Researcher: The starting design is a nanobody against a GST N-terminal domain-containing protein from Anaerolineae, possibly just one domain of it.

Target: MIKLYRPADCPDCAEIEAALQEMVVAHQVIVLEGGQTAAELGPKVALPAIRENNRTISGPGAINTYLKELAKFVADWQRFQSDSCYLDDEGQTC

Starting nanobody: EVQLVESGGGLVQAGGSLGLSCSASGLILSKVNTGWYRQAPGKQREFVARINKKGRIKYADTVKGRFTISRDNAKNTVYLQMNSLKPEDTAVYYCSSIDPVMDIYWGQGTLVTVSS

Modelled complex:
Amino acid sequence: MIKLYRPADCPDCAEIEAALQEMVVAHQVIVLEGGQTAAELGPKVALPAIRENNRTISGPGAINTYLKELAKFVADWQRFQSDSCYLDDEGQTC
Amino acid sequence: EVQLVESGGGLVQAGGSLGLSCSASGLILSKVNTGWYRQAPGKQREFVARINKKGRIKYADTVKGRFTISRDNAKNTVYLQMNSLKPEDTAVYYCSSIDPVMDIYWGQGTLVTVSS
Repeated sequence: MIKLYRPADCPDCAEIEAALQEMVVAHQVIVLEGGQTAAELGPKVALPAIRENNRTISGPGAINTYLKELAKFVADWQRFQSDSCYLDDEGQTC
Repeated sequence: EVQLVESGGGLVQAGGSLGLSCSASGLILSKVNTGWYRQAPGKQREFVARINKKGRIKYADTVKGRFTISRDNAKNTVYLQMNSLKPEDTAVYYCSSIDPVMDIYWGQGTLVTVSS
């Protein structure tokens, strides 16, 4: 599960959330109010931050790069899954 | 809790072979799409091979003809057989699965080093 940890006041978060929604990828948005922390992030992680299983992505540049890579990953899988569900010139079927 | 665990990495000389395994718990690999990805030091993670739940397979052009992905449903394990290895194949290899609700899982990775 991809998780977006964000502060309540987060000007950049709308764009991040819109990108995740447009990708149609499973994700969770977790709002940390003042003083709240998340154990899996640790105390030194700046918000907003994305948690993807075995890594944490923090900072606007790193998040933007991650979203571009994620969009490519998801699009490749969506095309691959779609190709396996119809006949093509090679005679594949669902 | 879903876990993917890669194994089989190691040091091998150019031209050699290695077989990687990806064992899953909390997830049935025959019901999801599974793939192998790799990341060399200082580079972005790249696609290697994938197998969908119906058994359709795709390879990256750089490994086609040398690598083979397969799945053993009884062992809930996906394999990557790597032959004719080159130094350029040196990377941490990751298993990844994506389920029907677009939830994405990654393993911890296994290091493959190919020496010249």

With residues numbered sequentially along each chain, how does it sit?

Modeller: The structures and all the effects I describe are computed, not measured. The nanobody covers a helical face of the target. Its Tyr37, Ile104 and Trp106 meet the target's Phe73, its Asn33, Arg50 and Ile98 lie against Trp77, and CDR2 gathers around Phe80. In CDR3, Met102 rests against the target's Val24, Val25 and Val74 and forms a backbone hydrogen bond with Ala26, while Asp103 hydrogen-bonds to the backbone of the target's Met1.

Researcher: What does N52S do, in CDR2?

Modeller: It is predicted to be neutral. Asn52 contacts the target's Phe80 and hydrogen-bonds to Ser84. Serine keeps only the ring contact, so that bond seems dispensable. The starting design remains the running best.

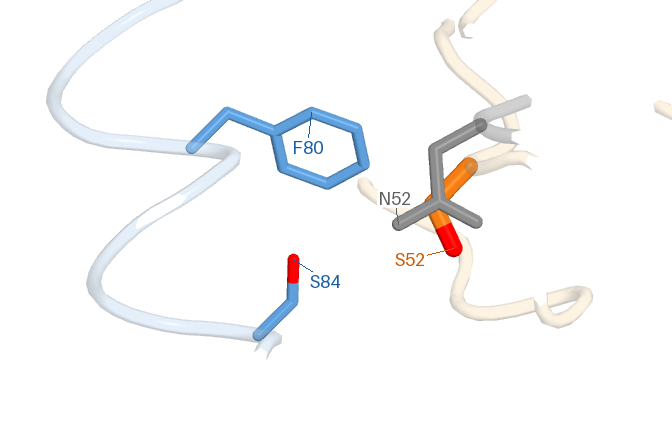
N52S near the target's Phe80 and Ser84, with the old side chain gray, the new one orange and target residues blue. In every panel, a dashed line is a polar contact in that particular model; the text counts only contacts that most of the models share.

Researcher: And Y105N, in CDR3?

Modeller: That brings a large predicted gain and becomes the running best. Tyrosine only grazes the target's Asn53, whereas asparagine nestles against it and hydrogen-bonds both to it and to the Met1 backbone. The binder's Ile104 adds a backbone bond to Met1, though Asp103 loses contact with Ala26. A short polar side chain probably lets the loop settle closer.

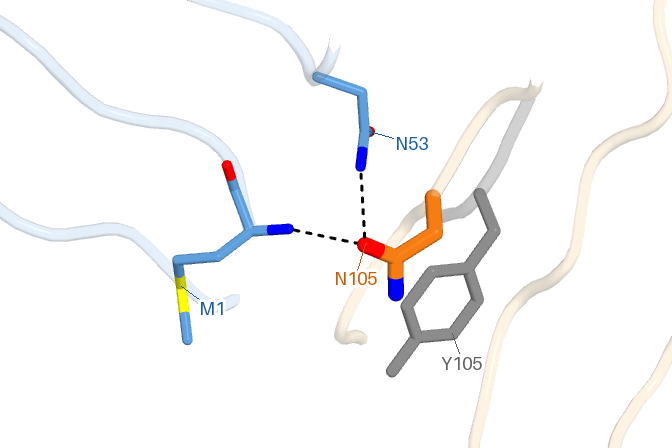
Y105N with the target's Met1 and Asn53.

Researcher: With Asn105 in place, how does D103S fare?

Modeller: It is predicted to diminish binding sharply. Aspartate lies against the target's Met1 and hydrogen-bonds to its backbone. With serine, the complex has no reliable placement, so I can't describe new contacts. Serine may be too short to make that bond.

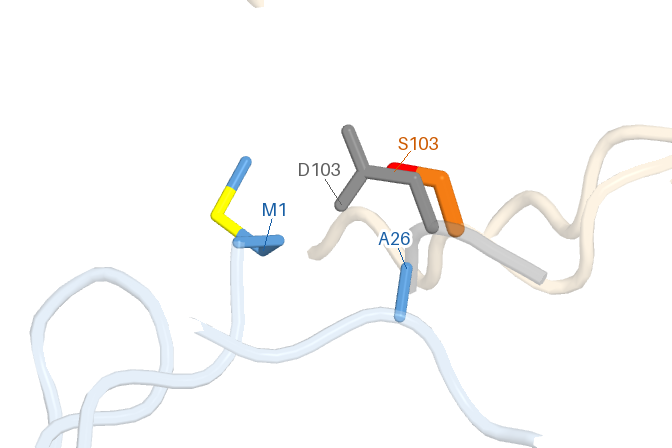
D103S with the target's Met1 and Ala26.

Researcher: What about D103G?

Modeller: Expect it to hurt badly. Glycine has no side chain to replace aspartate's bond to the target's Met1, and it may loosen the loop. The nanobody's position again becomes uncertain.

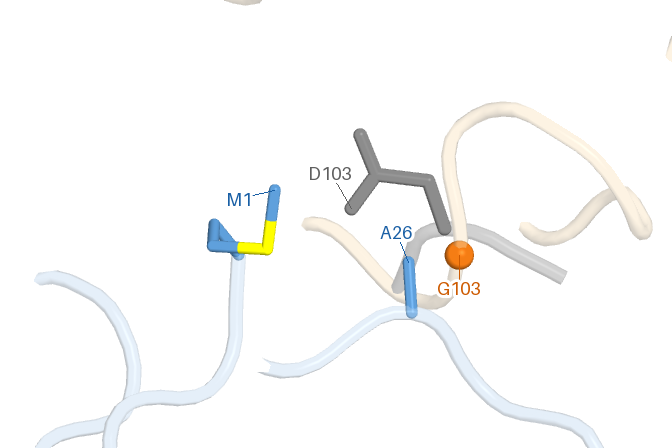
D103G beside the target's Met1 and Ala26.

Researcher: One residue back, what happens with M102I?

Modeller: The design is predicted to bind far more weakly. Methionine fits against the target's Val24, Val25 and Val74, with its backbone bonded to Ala26. Isoleucine yields no trustworthy arrangement. It is also hydrophobic, but it branches next to the backbone, which might disturb that close pairing.

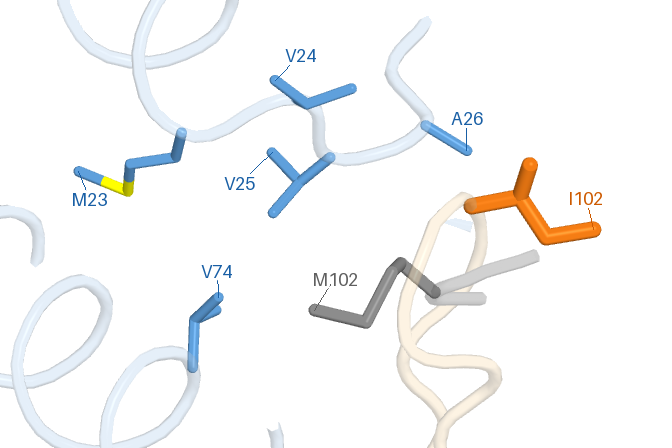
M102I among the target's Met23, Val24, Val25, Ala26 and Val74.

Researcher: How does D103E compare with the running best?

Modeller: It shows a large predicted loss. Glutamate still contacts the target's Met1 but lacks the hydrogen bond, and the binder's Asn105 sits less snugly against Asn53. The charge is unchanged, so aspartate's exact reach appears to matter.

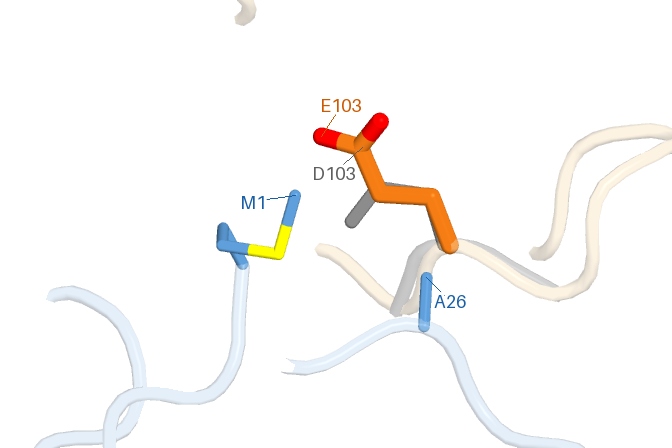
D103E next to the target's Met1 and Ala26.

Researcher: And D103F?

Modeller: It is predicted to be strongly deleterious. No dependable binding geometry emerges. Phenylalanine cannot make aspartate's hydrogen bond to the target's Met1, and its ring may crowd the site. The running best still carries only Y105N.

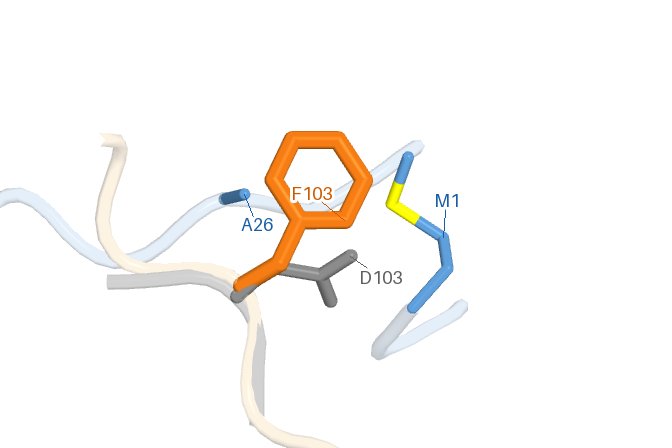
D103F alongside the target's Met1 and Ala26.

Researcher: What about R56K in CDR2 together with V101Q in CDR3?

Modeller: The pair is predicted to boost binding, and both join the running best. Lysine keeps arginine's contacts with the target's Phe80 and Ser84 but gives up Asp83, including a hydrogen bond to its backbone. Position 101 only brushes the target's Ala26, before and after. These contacts don't explain the gain, and neither mutation can be credited alone.

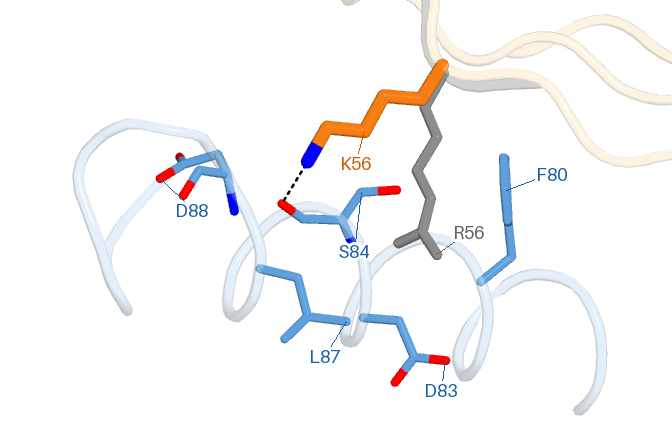
R56K with the target's Phe80, Asp83, Ser84, Leu87 and Asp88.

Researcher: What does T34I do, in CDR1?

Modeller: It is expected to hurt considerably. Threonine skims the target's Trp77, and isoleucine makes no lasting target contact. Elsewhere, the binder's Arg50, Lys56 and Met102 lose Trp77, Ser84 and Val74, respectively. Its Asn33 and Ile98 pick up Phe80 and Phe73, and Trp106 bonds to the target's Glu52. This reshuffling suggests that the larger side chain alters how the nanobody sits.

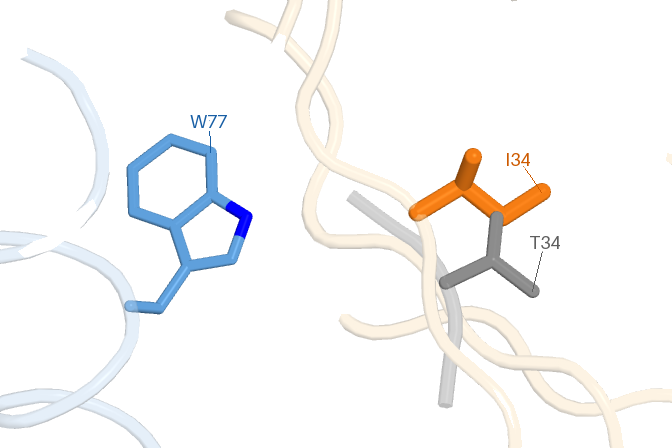
T34I near the target's Trp77.

Researcher: How about N105R?

Modeller: A steep loss is predicted. Asparagine's hydrogen bonds to the target's Met1 and Asn53 give way to glancing contacts. The binder's Ile104 also loses its backbone bond to Met1, and Gln108 leaves the target's Asn54. Arginine is polar, but probably too long for this spot.

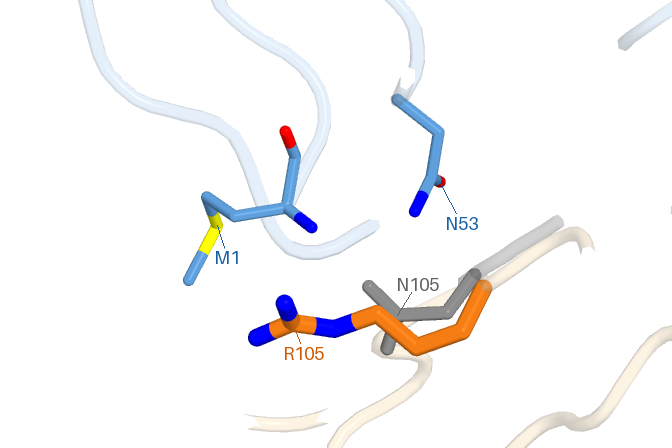
N105R with the target's Met1 and Asn53.

Researcher: Back in CDR2, what about N52G?

Modeller: It is predicted to be neutral, so asparagine stays. The contact with the target's Phe80 fades to a light touch with glycine. Together with the serine result, that suggests this side chain contributes little.

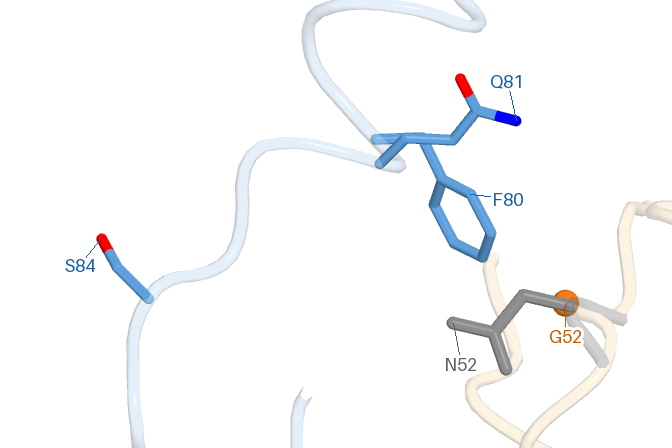
N52G near the target's Phe80, Gln81 and Ser84.

Researcher: And S96D, at the base of CDR3?

Modeller: Predicted binding is essentially unchanged, and serine stays. Aspartate makes fuller contact with the target's Phe73, which serine only grazes. A carboxylate is a poor partner for a hydrophobic ring, which may offset the closer fit.

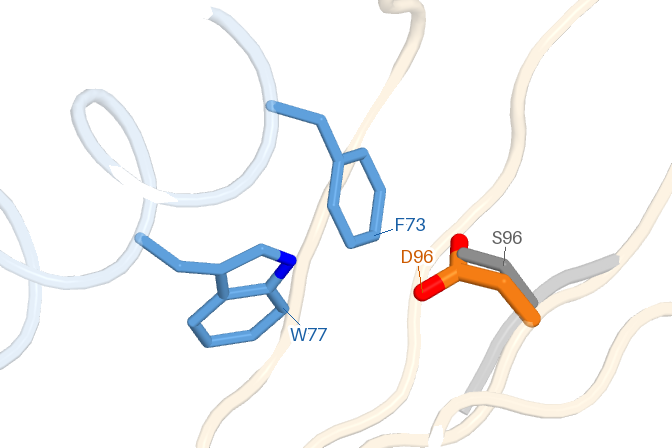
S96D with the target's Phe73 and Trp77.

Researcher: What happens with I51F in CDR2 plus D103T?

Modeller: That design is predicted to bind more weakly. Position 51 stays at the fringe of the target's Trp77. Threonine at 103 keeps contact with the target's Met1 but loses the hydrogen bond. That fits the other replacements of Asp103, although the two mutations' effects can't be separated.

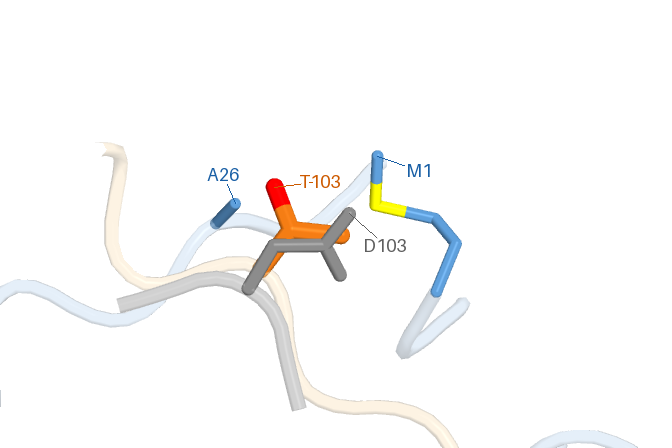
D103T with the target's Met1 and Ala26.

Researcher: What does N105W do?

Modeller: It is predicted to diminish binding greatly. Tryptophan makes only faint contact with the target's Met1 and Asn53, and asparagine's hydrogen bonds to both disappear. As with tyrosine and arginine, a large side chain seems unable to tuck in.

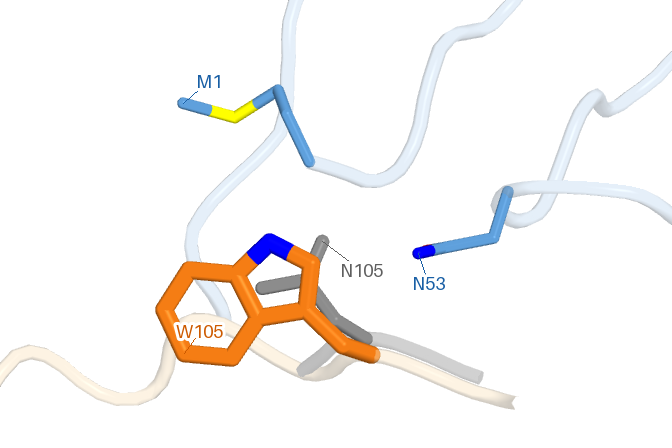
N105W beside the target's Met1 and Asn53.

Researcher: And N33S, in CDR1?

Modeller: It is expected to hurt. Serine keeps asparagine's contact with the target's Trp77 and adds Phe80, while the binder's Lys56 loses Ser84. That trade doesn't clearly explain the loss. The running best keeps Asn33.

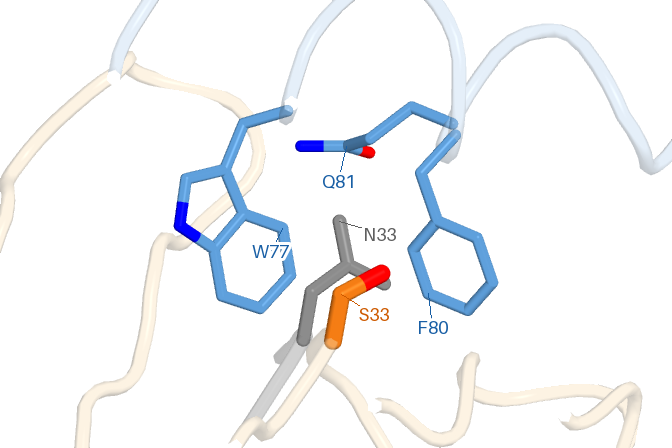
N33S with the target's Trp77, Phe80 and Gln81.

Researcher: How does P100D fare, in CDR3?

Modeller: It is predicted to be beneficial and enters the running best. Neither proline nor aspartate holds a contact with the target. However, the binder's Asn33 gains a hydrogen bond to Gln81, Lys56 gains one to the Phe80 backbone, and Ser96 closes on Phe73. The effect looks indirect, perhaps because removing proline's rigid ring lets the loop adjust.

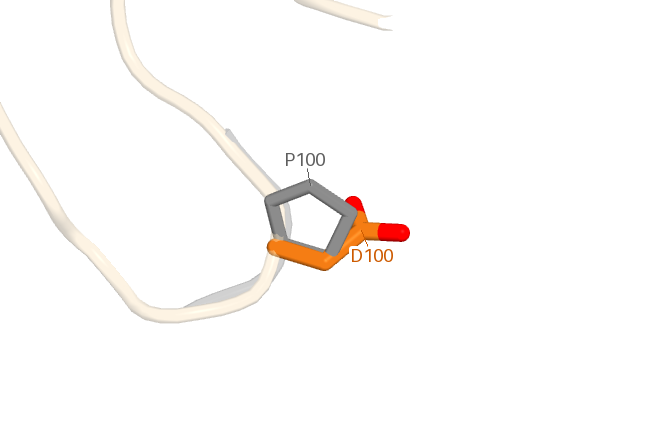
P100D, with no target residue close enough to be drawn.

Researcher: What about R50S with I51V, both in CDR2?

Modeller: Together they give a predicted loss. Arginine spans the target's Trp77 and Phe80, while serine reaches only Trp77, and valine loses isoleucine's slight touch on that residue. The binder's Asn52 and Lys56 lose hydrogen bonds to Gln81 and the Phe80 backbone, and Ser96 slips off Phe73. Arginine's long, flat-ended side chain plausibly suits the two rings, but this design doesn't isolate it.

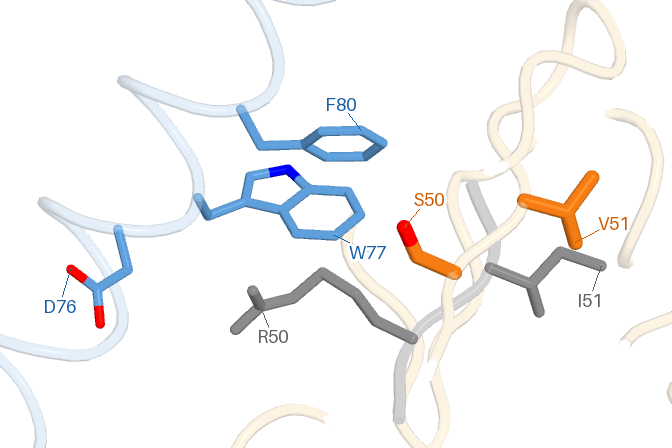
R50S and I51V with the target's Asp76, Trp77 and Phe80.

Researcher: And M102S combined with N105D?

Modeller: The combination is predicted to be neutral, so neither is carried forward. Serine loses methionine's hydrophobic contacts with the target's Val24 and Val74, but keeps Val25 and the backbone bond to Ala26, and adds a hydrogen bond to the Val24 backbone. Aspartate preserves asparagine's bonds to the target's Met1 and Asn53. The binder's Ser96 loses Phe73. Hydrophobic bulk at 102 therefore seems replaceable, though the two effects could be cancelling.

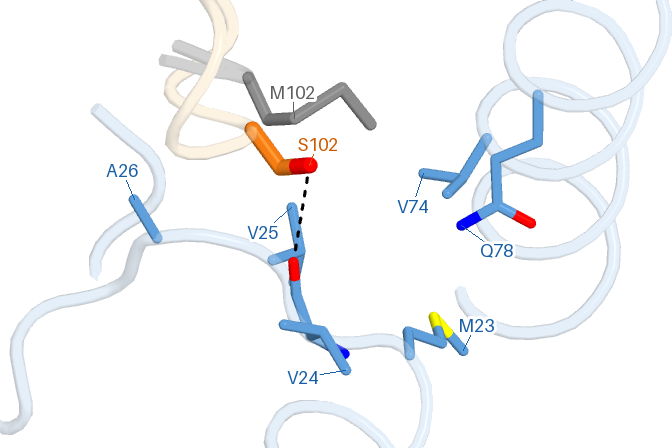
M102S among the target's Met23, Val24, Val25, Ala26, Val74 and Gln78.

Researcher: Which design comes out best overall?

Modeller: The one carrying R56K, P100D, V101Q and Y105N. It is predicted to bind far more tightly than the start, with a confidently modelled interface.

Its sequence: EVQLVESGGGLVQAGGSLGLSCSASGLILSKVNTGWYRQAPGKQREFVARINKKGKIKYADTVKGRFTISRDNAKNTVYLQMNSLKPEDTAVYYCSSIDDQMDINWGQGTLVTVSS

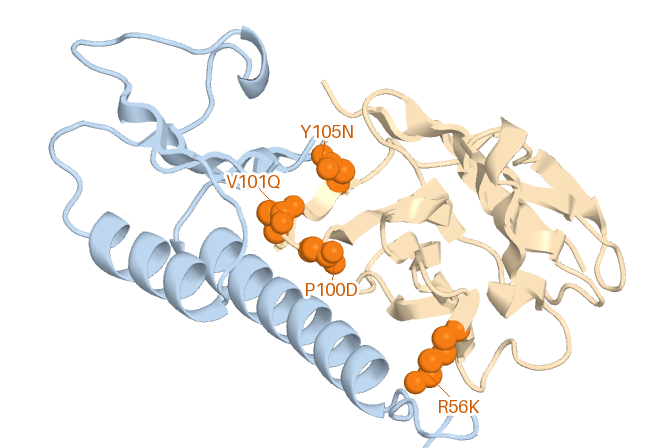
The whole final complex, with the target pale blue, the binder pale orange and the side chains that differ from the start as orange spheres.

Researcher: So what does this target want from a binder?

Modeller: The predictions favor a CDR3 that hydrogen-bonds closely to the target's Met1, Ala26 and Asn53. That means aspartate at binder position 103 and a short polar residue at 105: asparagine, or possibly aspartate. Position 102 should preserve the backbone pairing with Ala26, as methionine does and as serine does alongside N105D.

They also favor keeping the target's aromatic face covered, with the binder's Tyr37, Ile104 and Trp106 on Phe73, Asn33 and Ile98 on Trp77, and Arg50 bridging Trp77 and Phe80. Of these, only 33 and 50 are varied here. Aspartate is preferred to proline at 100, and Lys56 with Gln101 is favored as a pair, while 52 and 96 tolerate the small residues tried.

The predictions argue against replacing Asp103, even with glutamate, against large side chains at 105, against isoleucine at 34 or 102, and against shortening Asn33 to serine or positions 50 and 51 together.